Q: What are the two sequences?

A: The target is the UPF0292 protein TK1411 from Thermococci: MYPENYKRFLELIDKLREFEGALIVEGLRDEVALRNLGVRAEIIRLSRLPLSEVALIASSHKEVMILTDFDKKGEELAKKLLNYLAGYPCSVDIETWKELRKLVRKDIKGVEDLYGLYLRVVSVSDPLLEGIQ

The starting binder is a nanobody, numbered sequentially along its chain: QVQLVESGGGLVQAGGSLRLSCAASGRTSSIFIMGWFRQAPGKERDIVAAIPIRGGGTYYADSVKGRFTISRDNAKNTVYLQMNSLKPEDTAVYYCNAPYFRQGTRRGATSWGQGTQVTVSS

In silico complex, binder last:
């Protein structure tokens, strides 16, 4: 990831930390990575249940965020989840996933790798840039 | 505000061991990760290991997996790096790092220690 994108990446990580709805990920390693980053939202794993059941459970929240892997399979899963969620009154955030993918897809494959990437970004980031926000 | 103090560096022969300590003070309840980074002469600062304060999995750079262990004593607000089977390539200044939540927000900030020298002779 190019240094000019570090600030936006860290802003998106802060957005994840502030999110309080239901957050859908593919598996346990993704959940662990998000908890390590300080995410407190309820996390629902696709690997445990059919997509229709995941959507039903997530829809009990006012807001739902989709964070699948940043590859083509993750995009297909995100599209299927959007279709299931469209029948419910919850608000769905897919834009965070789209922005993250643009920033990170050349460096990592999925959400499980966000923690390691975050640690690398903070190791080379100007501490003043972090403190300004 | 979070302050960090490293200790435990020194000179050791290849194959030896050292244990680094990093004591945190100040608003330590706002720390969510603590980690170790290192910088060798002429190189960039690189991550070595990190540990979340609440559960989760530790992180290790590939170059240290199986040789280094990060651990935490929450009562003392202290993180340790046990370095075994040391190699000359491990020679660097080792820095402690603690990302934390700034007061009144969920936005992050970062504290760094001053560093402790580790020198591994062949």
């Amino acid at each position: 990831m190019y240094p000019e994108n570090y600030k936006r990446f860290l802003e998106l990580i802060d957005k994840l930390r502030e999110f309080e709805g239901a957050l859908i990920v593919e598996g346990l390693r993704d959940e662990v990575a998000l908890r390590n980053l300080g995410v407190r939202a309820e996390i629902i794993r696709l690997s445990r249940l059919p997509l229709s059941e995941v959507a039903l459970i997530a829809s009990s929240h006012k807001e739902v965020m989709i964070l699948t892997d940043f590859d083509k399979k993750g995009e297909e899963l995100a599209k299927k989840l959007l279709n299931y969620l469209a029948g419910y009154p919850c608000s769905v955030d897919i834009e965070t996933w789209k922005e993250l993918r643009k920033l990170v897809r050349k460096d990592i494959k999925g959400v499980e790798d966000l923690y390691g990437l975050y640690l690398r970004v903070v190791s080379v980031s100007d501490p003043l840039l972090e403190g300004i926000q | 505000q979070v302050q960090l103090v490293e200790s435990g560096g020194g000179l050791v022969q290849a194959g030896g061991s050292l244990r680094l300590s990093c004591a945190a003070s100040g608003r330590t309840s706002s720390i969510f990760i603590m980690g170790w980074f290192r910088q060798a002469p002429g190189k960039e600062r690189d991550i070595v290991a990190a540990i979340p304060i609440r559960g989760g999995g530790t992180y290790y750079a590939d170059s240290v997996k199986g040789r280094f262990t990060i651990s935490r004593d929450n009562a003392k607000n202290t993180v340790y790096l046990q370095m075994n089977s040391l190699k000359p390539e491990d020679t660097a200044v080792y820095y402690c790092n603690a990302p934390y939540f700034r007061q009144g927000t969920r936005r992050g900030a970062t504290s760094w220690g001053q560093g402790t020298q580790v020198t591994v002779s062949s």

Q: Where does the nanobody sit?

A: On a mostly helical surface. Its CDR loops meet the target's Arg17, Glu18, Asn36, Leu37, Gly38, Tyr115, Tyr118 and Leu119, while its framework rests on Leu119 and Ser123. All structures and outcomes here are computed predictions, unchecked by experiment.

Q: Is mutating the binder's Arg107 to Asn, in CDR3, likely to harm binding?

A: No, it is likely neutral, so the starting design remains the running best. Arginine only grazes the target's Asp14 and Glu18, and asparagine rests against Asp14. In this pose the positive charge seems to contribute little.

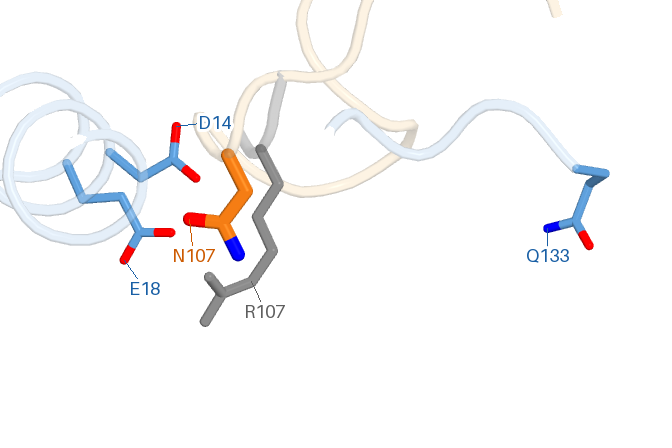
Arg107 to Asn near the target's Asp14, Glu18 and Gln133, with the old side chain gray, the new one orange and target residues blue. These views use one predicted model apiece and draw its polar contacts as dashes; the description keeps to bonds found in a majority of the models.

Q: Does the variant with Pro52 to Gly, in CDR2, bind more tightly than the running best?

A: No, predicted binding is weaker. Proline packs against the target's Asn36, which glycine hardly reaches. Losing that side chain and loosening the loop probably outweigh the contacts gained elsewhere with the target's Arg17, Tyr115 and Val124.

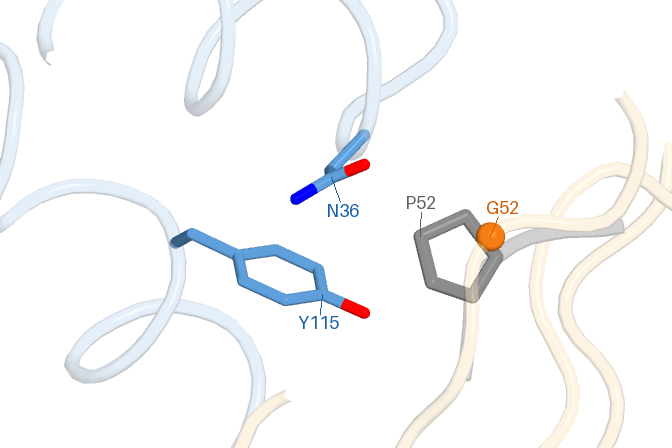
Pro52 to Gly, with the target's Asn36 and Tyr115.

Q: How would binding shift with Ile33 to Pro in CDR1, Gly57 to Ser in CDR2 and Arg107 to Ser?

A: It would likely weaken. Ile33 lies against the target's Asn36, Tyr115 and Tyr118, whereas proline makes no lasting contact. Ser57 keeps the backbone hydrogen bond to Asn36, and Ser107 brushes the target's residues 128 to 131. The pose moves, and the binder's Phe32 leaves Arg17 and Leu37. Lost hydrophobic packing is a plausible cause, but the three mutations cannot be separated.

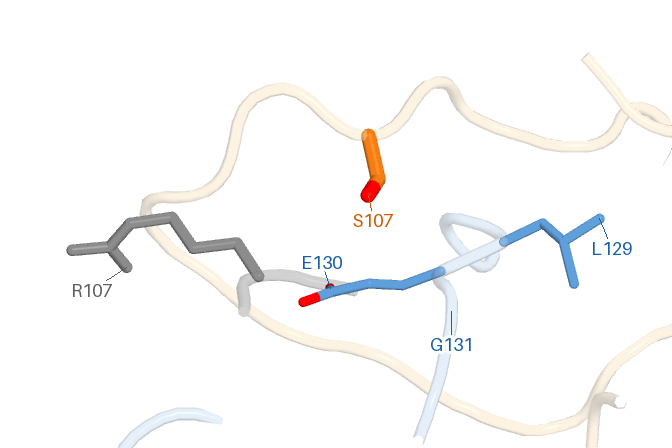
Arg107 to Ser near the target's Leu129, Glu130 and Gly131, with the old binder laid onto the new pose.

Q: How would you characterise the impact of Thr110 to His, in CDR3, on the bound state?

A: The model has it stabilised, and this variant becomes the running best. Threonine scarcely meets the target's Glu130, while histidine packs against it, and the binder's Phe37 gains contact with Val122. The larger polar ring probably bridges a gap that threonine leaves open.

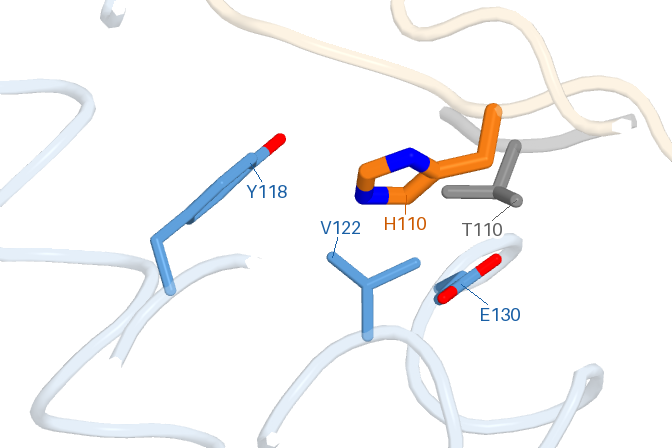
Thr110 to His, with the target's Tyr118, Val122 and Glu130.

Q: Is Pro52 to Ile likely to be harmful?

A: Yes, likely very harmful. Proline sits against the target's Asn36, but with isoleucine the model cannot place the binder reliably, leaving no new contacts to explain the result.

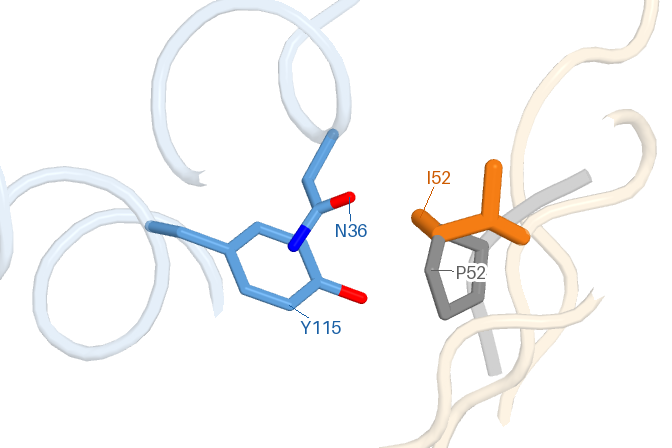
Pro52 to Ile, with the target's Asn36 and Tyr115.

Q: Does Phe101 to Ala, in CDR3, give tighter binding than the running best?

A: No, binding is expected to be weaker. The ring covers the target's Arg17 and Gly38, whereas alanine only skims Arg17. The binder shifts, and its Arg106 loses contact with Arg17 and Glu18. The broad aromatic surface may help hold CDR3 in place.

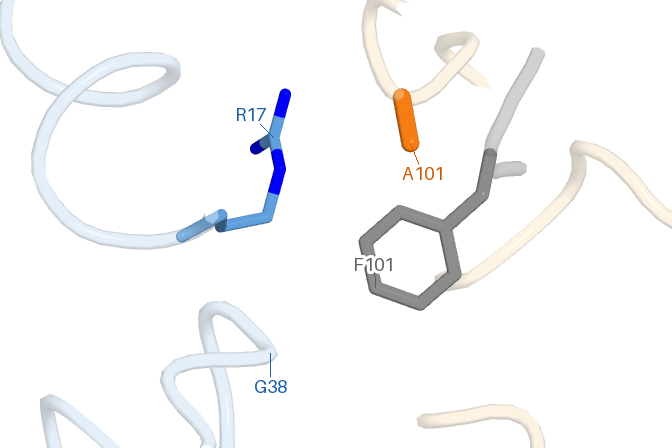
Phe101 to Ala, with the target's Arg17 and Gly38.

Q: How would binding shift if the binder took on Phe32 to Glu, in CDR1?

A: It would likely weaken sharply. Phenylalanine packs against the target's Arg17 and Leu37, and glutamate yields no dependable pose. Although it could in principle pair with Arg17, a carboxylate is costly to bury beside leucine, so this spot probably needs a nonpolar surface.

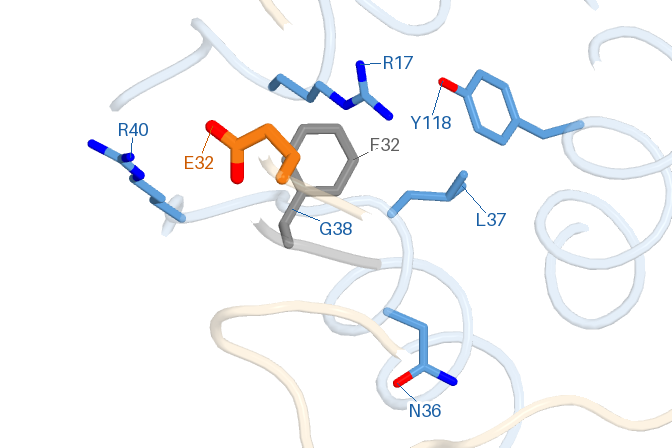
Phe32 to Glu, with the target's Arg17, Asn36, Leu37, Gly38, Arg40 and Tyr118.

Q: What does Arg54 to Met, in CDR2, do to the bound state?

A: It is predicted to stabilise it, and the variant becomes the running best, carrying Met54 and His110. Arginine lies at the fringe of the target's Asn36 and Arg40, and methionine merely brushes Asn36. With no packing gained, the benefit may come from removing a positive charge near Arg40.

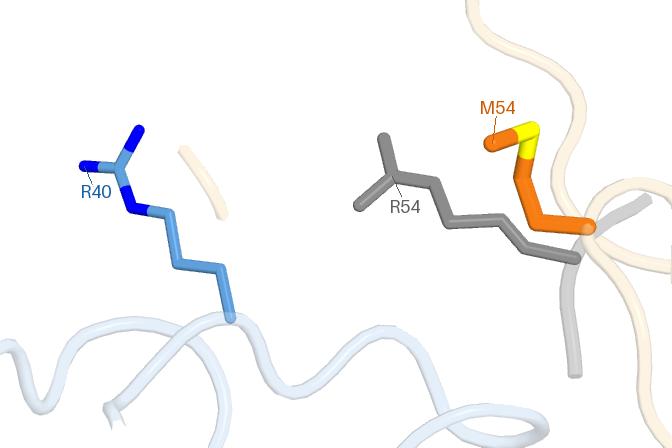
Arg54 to Met, with the target's Arg40.

Q: Is Arg107 to Ser on its own likely to harm binding?

A: Yes, likely severely. In the current running best, Arg107 forms salt bridges with the target's Asp14 and Glu18 and also touches Gln133. Serine cannot supply that charge or reach, and no reliable pose emerges. Asparagine was tolerated when arginine hardly met these acids, so the position's importance appears to depend on the rest of the design.

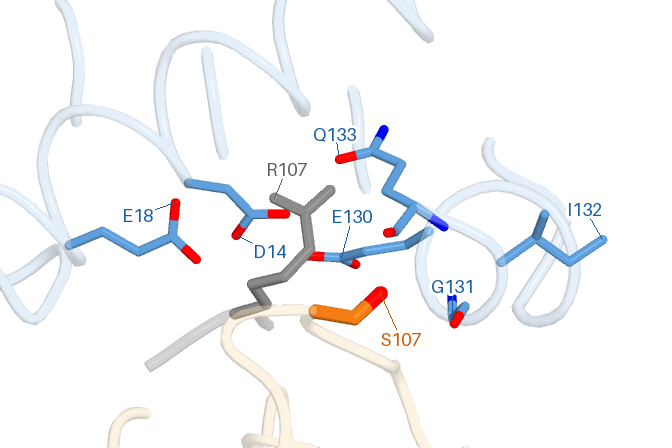
Arg107 to Ser, laid onto the earlier design's pose, with the target's Asp14, Glu18 and residues 130 to 133.

Q: With Met54 present, does the Pro52 to Ile variant bind more tightly than the running best?

A: No, predicted binding is much weaker. Isoleucine keeps proline's contact with the target's Asn36 and adds Tyr115. However, the binder's Phe32 loses Leu37, Ile33 loses Tyr118 and Phe101 loses Gly38. The branched side chain seems to fit locally while unsettling the neighbouring loops.

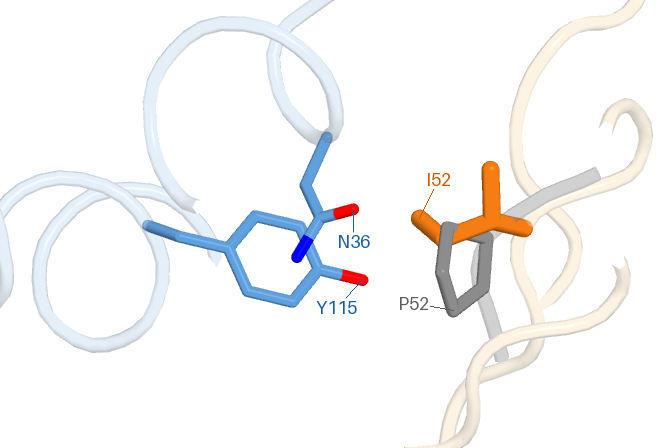
Pro52 to Ile, alongside the target's Asn36 and Tyr115.

Q: How would binding shift with Pro52 to Ile, Arg107 to Ser and, also in CDR3, Gly108 to Ala?

A: It would probably weaken greatly. Ile52 again reaches the target's Tyr115, and the same three neighbouring contacts disappear. Ser107 touches Asp14 and makes a backbone hydrogen bond with Glu18, but the salt bridges are gone. Ala108 retains glycine's backbone hydrogen bond to Asp14, and the binder's His110 gains a hydrogen bond to Tyr118. The first two mutations each fare badly alone, so alanine's effect is unclear.

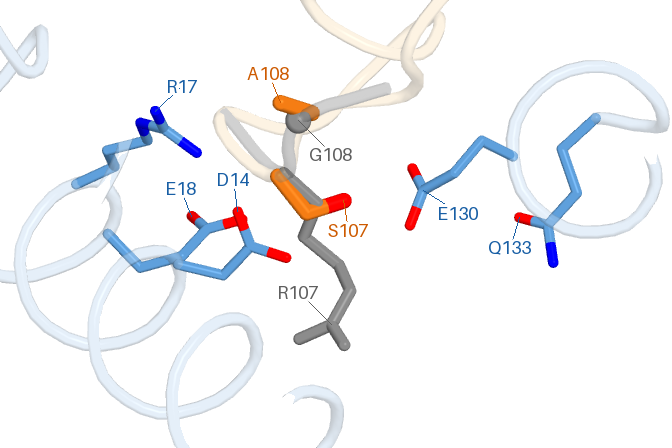
Arg107 to Ser and Gly108 to Ala, with the target's Asp14, Arg17, Glu18, Glu130 and Gln133.

Q: How would you characterise the bound state with Ile51 to Val and Tyr59 to Arg, both in CDR2, plus His110 to Lys?

A: It is strongly destabilised in the prediction, with no trustworthy pose. Ile51 only grazes the target's Tyr115, but Tyr59 covers Tyr115, Gly116 and Leu119, and His110 lies against Val122, Pro127 and Glu130. Replacing two rings with flexible, charged chains probably suits these largely nonpolar patches poorly, though no single mutation can be blamed.

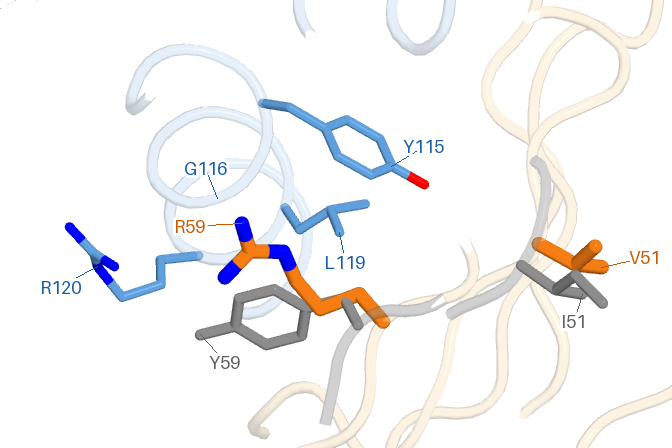
Tyr59 to Arg and Ile51 to Val, with the target's Tyr115, Gly116, Leu119 and Arg120.

Q: Is Phe101 to Ser likely to be harmful?

A: Yes, likely harmful. Serine trades the ring's packing on the target's Gly38 for a hydrogen bond to Arg17. Meanwhile the binder's Arg107 loses its salt bridge to Asp14, and Arg106 comes away from Arg40. As with alanine, a small side chain seems to support CDR3 less well.

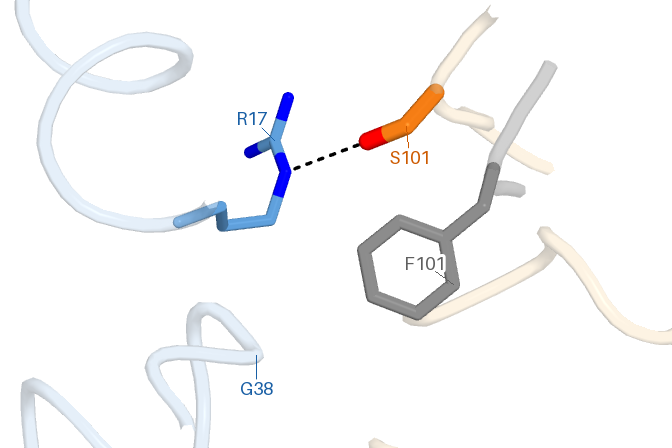
Phe101 to Ser, with the target's Arg17 and Gly38.

Q: Does the Ile33 to Tyr variant bind more tightly than the running best?

A: No, modelled binding is far weaker. Tyrosine keeps isoleucine's contacts with the target's Tyr115 and Tyr118 and adds Leu119, and the binder's His110 engages Tyr118. But the binder's Pro99 loses Tyr118, His110 loses Pro127 and Trp112 loses Ser123. The bulky ring may wedge those residues away from the target.

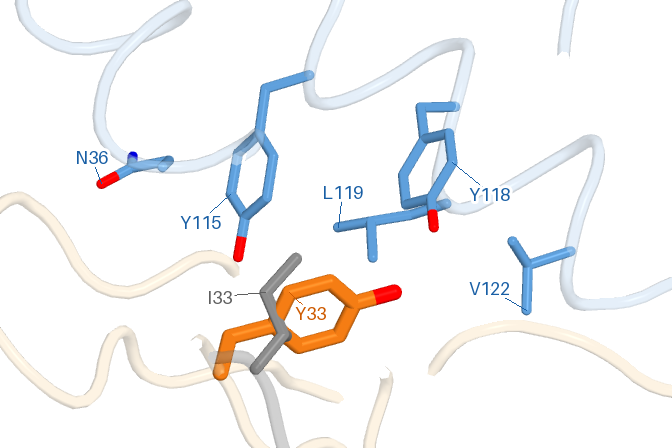
Ile33 to Tyr, with the target's Asn36, Tyr115, Tyr118, Leu119 and Val122.

Q: How would binding shift with Met54 to Gln?

A: It would probably not shift, and methionine stays. It only just reaches the target's Asn36, and glutamine makes no persistent contact. That two uncharged residues do about equally well supports the idea that shedding arginine's charge is what matters here.

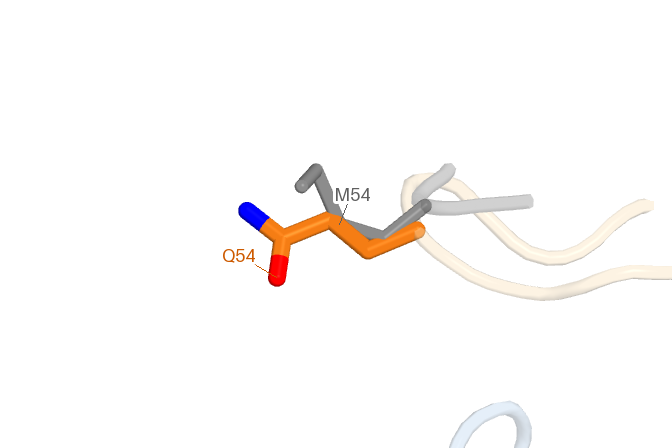
Met54 to Gln, with no target residue close enough to be drawn.

Q: What is the impact on the bound state of Pro52 to Ile together with Pro99 to Ala and Gly108 to Ala, both in CDR3?

A: It is predicted to be stabilised, and all three mutations enter the running best. Ile52 adds the target's Tyr115 to its Asn36 contact, still at the cost of the same three neighbouring contacts. Ala99 hardly touches Tyr118, where proline packed, and Ala108 keeps the backbone hydrogen bond to Asp14. The binder's His110 now packs on Tyr118 and hydrogen-bonds to it, and Phe32 gains Gly38.

Ile52 alone is strongly unfavorable, so the combination matters. Perhaps removing Pro99 lets CDR3 adjust while Arg107 still holds it to the target, but neither alanine appears alone, and the contacts do not settle the cause.

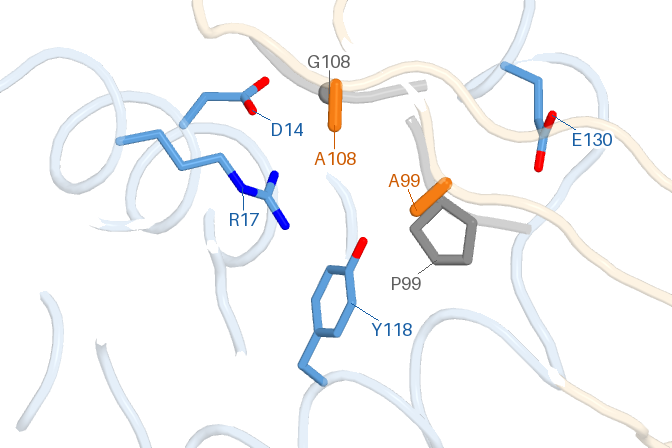
Gly108 to Ala and Pro99 to Ala, with the target's Asp14, Arg17, Tyr118 and Glu130.

Q: Which design is best overall?

A: That variant, which has a confidently modelled interface and far better predicted binding than the start. It carries Pro52 to Ile, Arg54 to Met, Pro99 to Ala, Gly108 to Ala and Thr110 to His: QVQLVESGGGLVQAGGSLRLSCAASGRTSSIFIMGWFRQAPGKERDIVAAIIIMGGGTYYADSVKGRFTISRDNAKNTVYLQMNSLKPEDTAVYYCNAAYFRQGTRRAAHSWGQGTQVTVSS

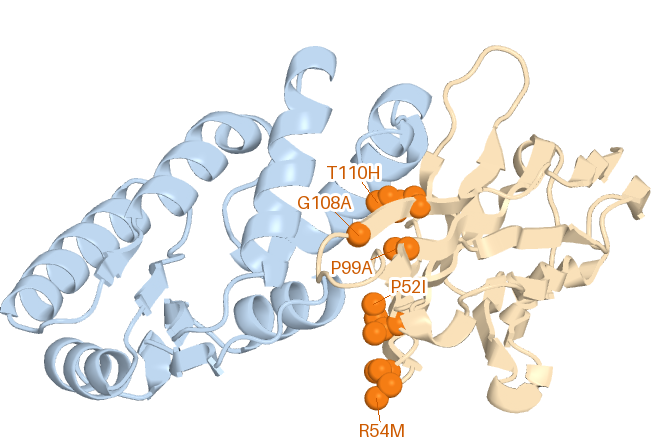
The final complex, with the target pale blue, the binder pale orange and side chains that differ from the start as orange spheres.

Q: What does this target want from a binder?

A: The predictions favor nonpolar and aromatic cover along the target's helix from Tyr115 to Ser123, supplied by the binder's Phe37, Ile47, Ala50, Tyr59 and Trp112. Beside these, the binder's Arg45 hydrogen-bonds to Ser123 and Asp46 pairs with Arg120, though none of the framework residues is varied.

They also favor an aromatic ring at binder position 32 against the target's Arg17 and Gly38, histidine at 110 among Tyr118, Val122 and Glu130, arginine at 107 facing Asp14 and Glu18, and an uncharged residue at 54. Phenylalanine is preferred at 101, although it makes no steady contact in the final complex.

They argue against an acid at 32, a bulky ring at 33, glycine at 52 and small residues at 101, and against serine at 107 once the salt bridges form. Isoleucine at 52 is favored only alongside Ala99 and Ala108, with Arg107 kept.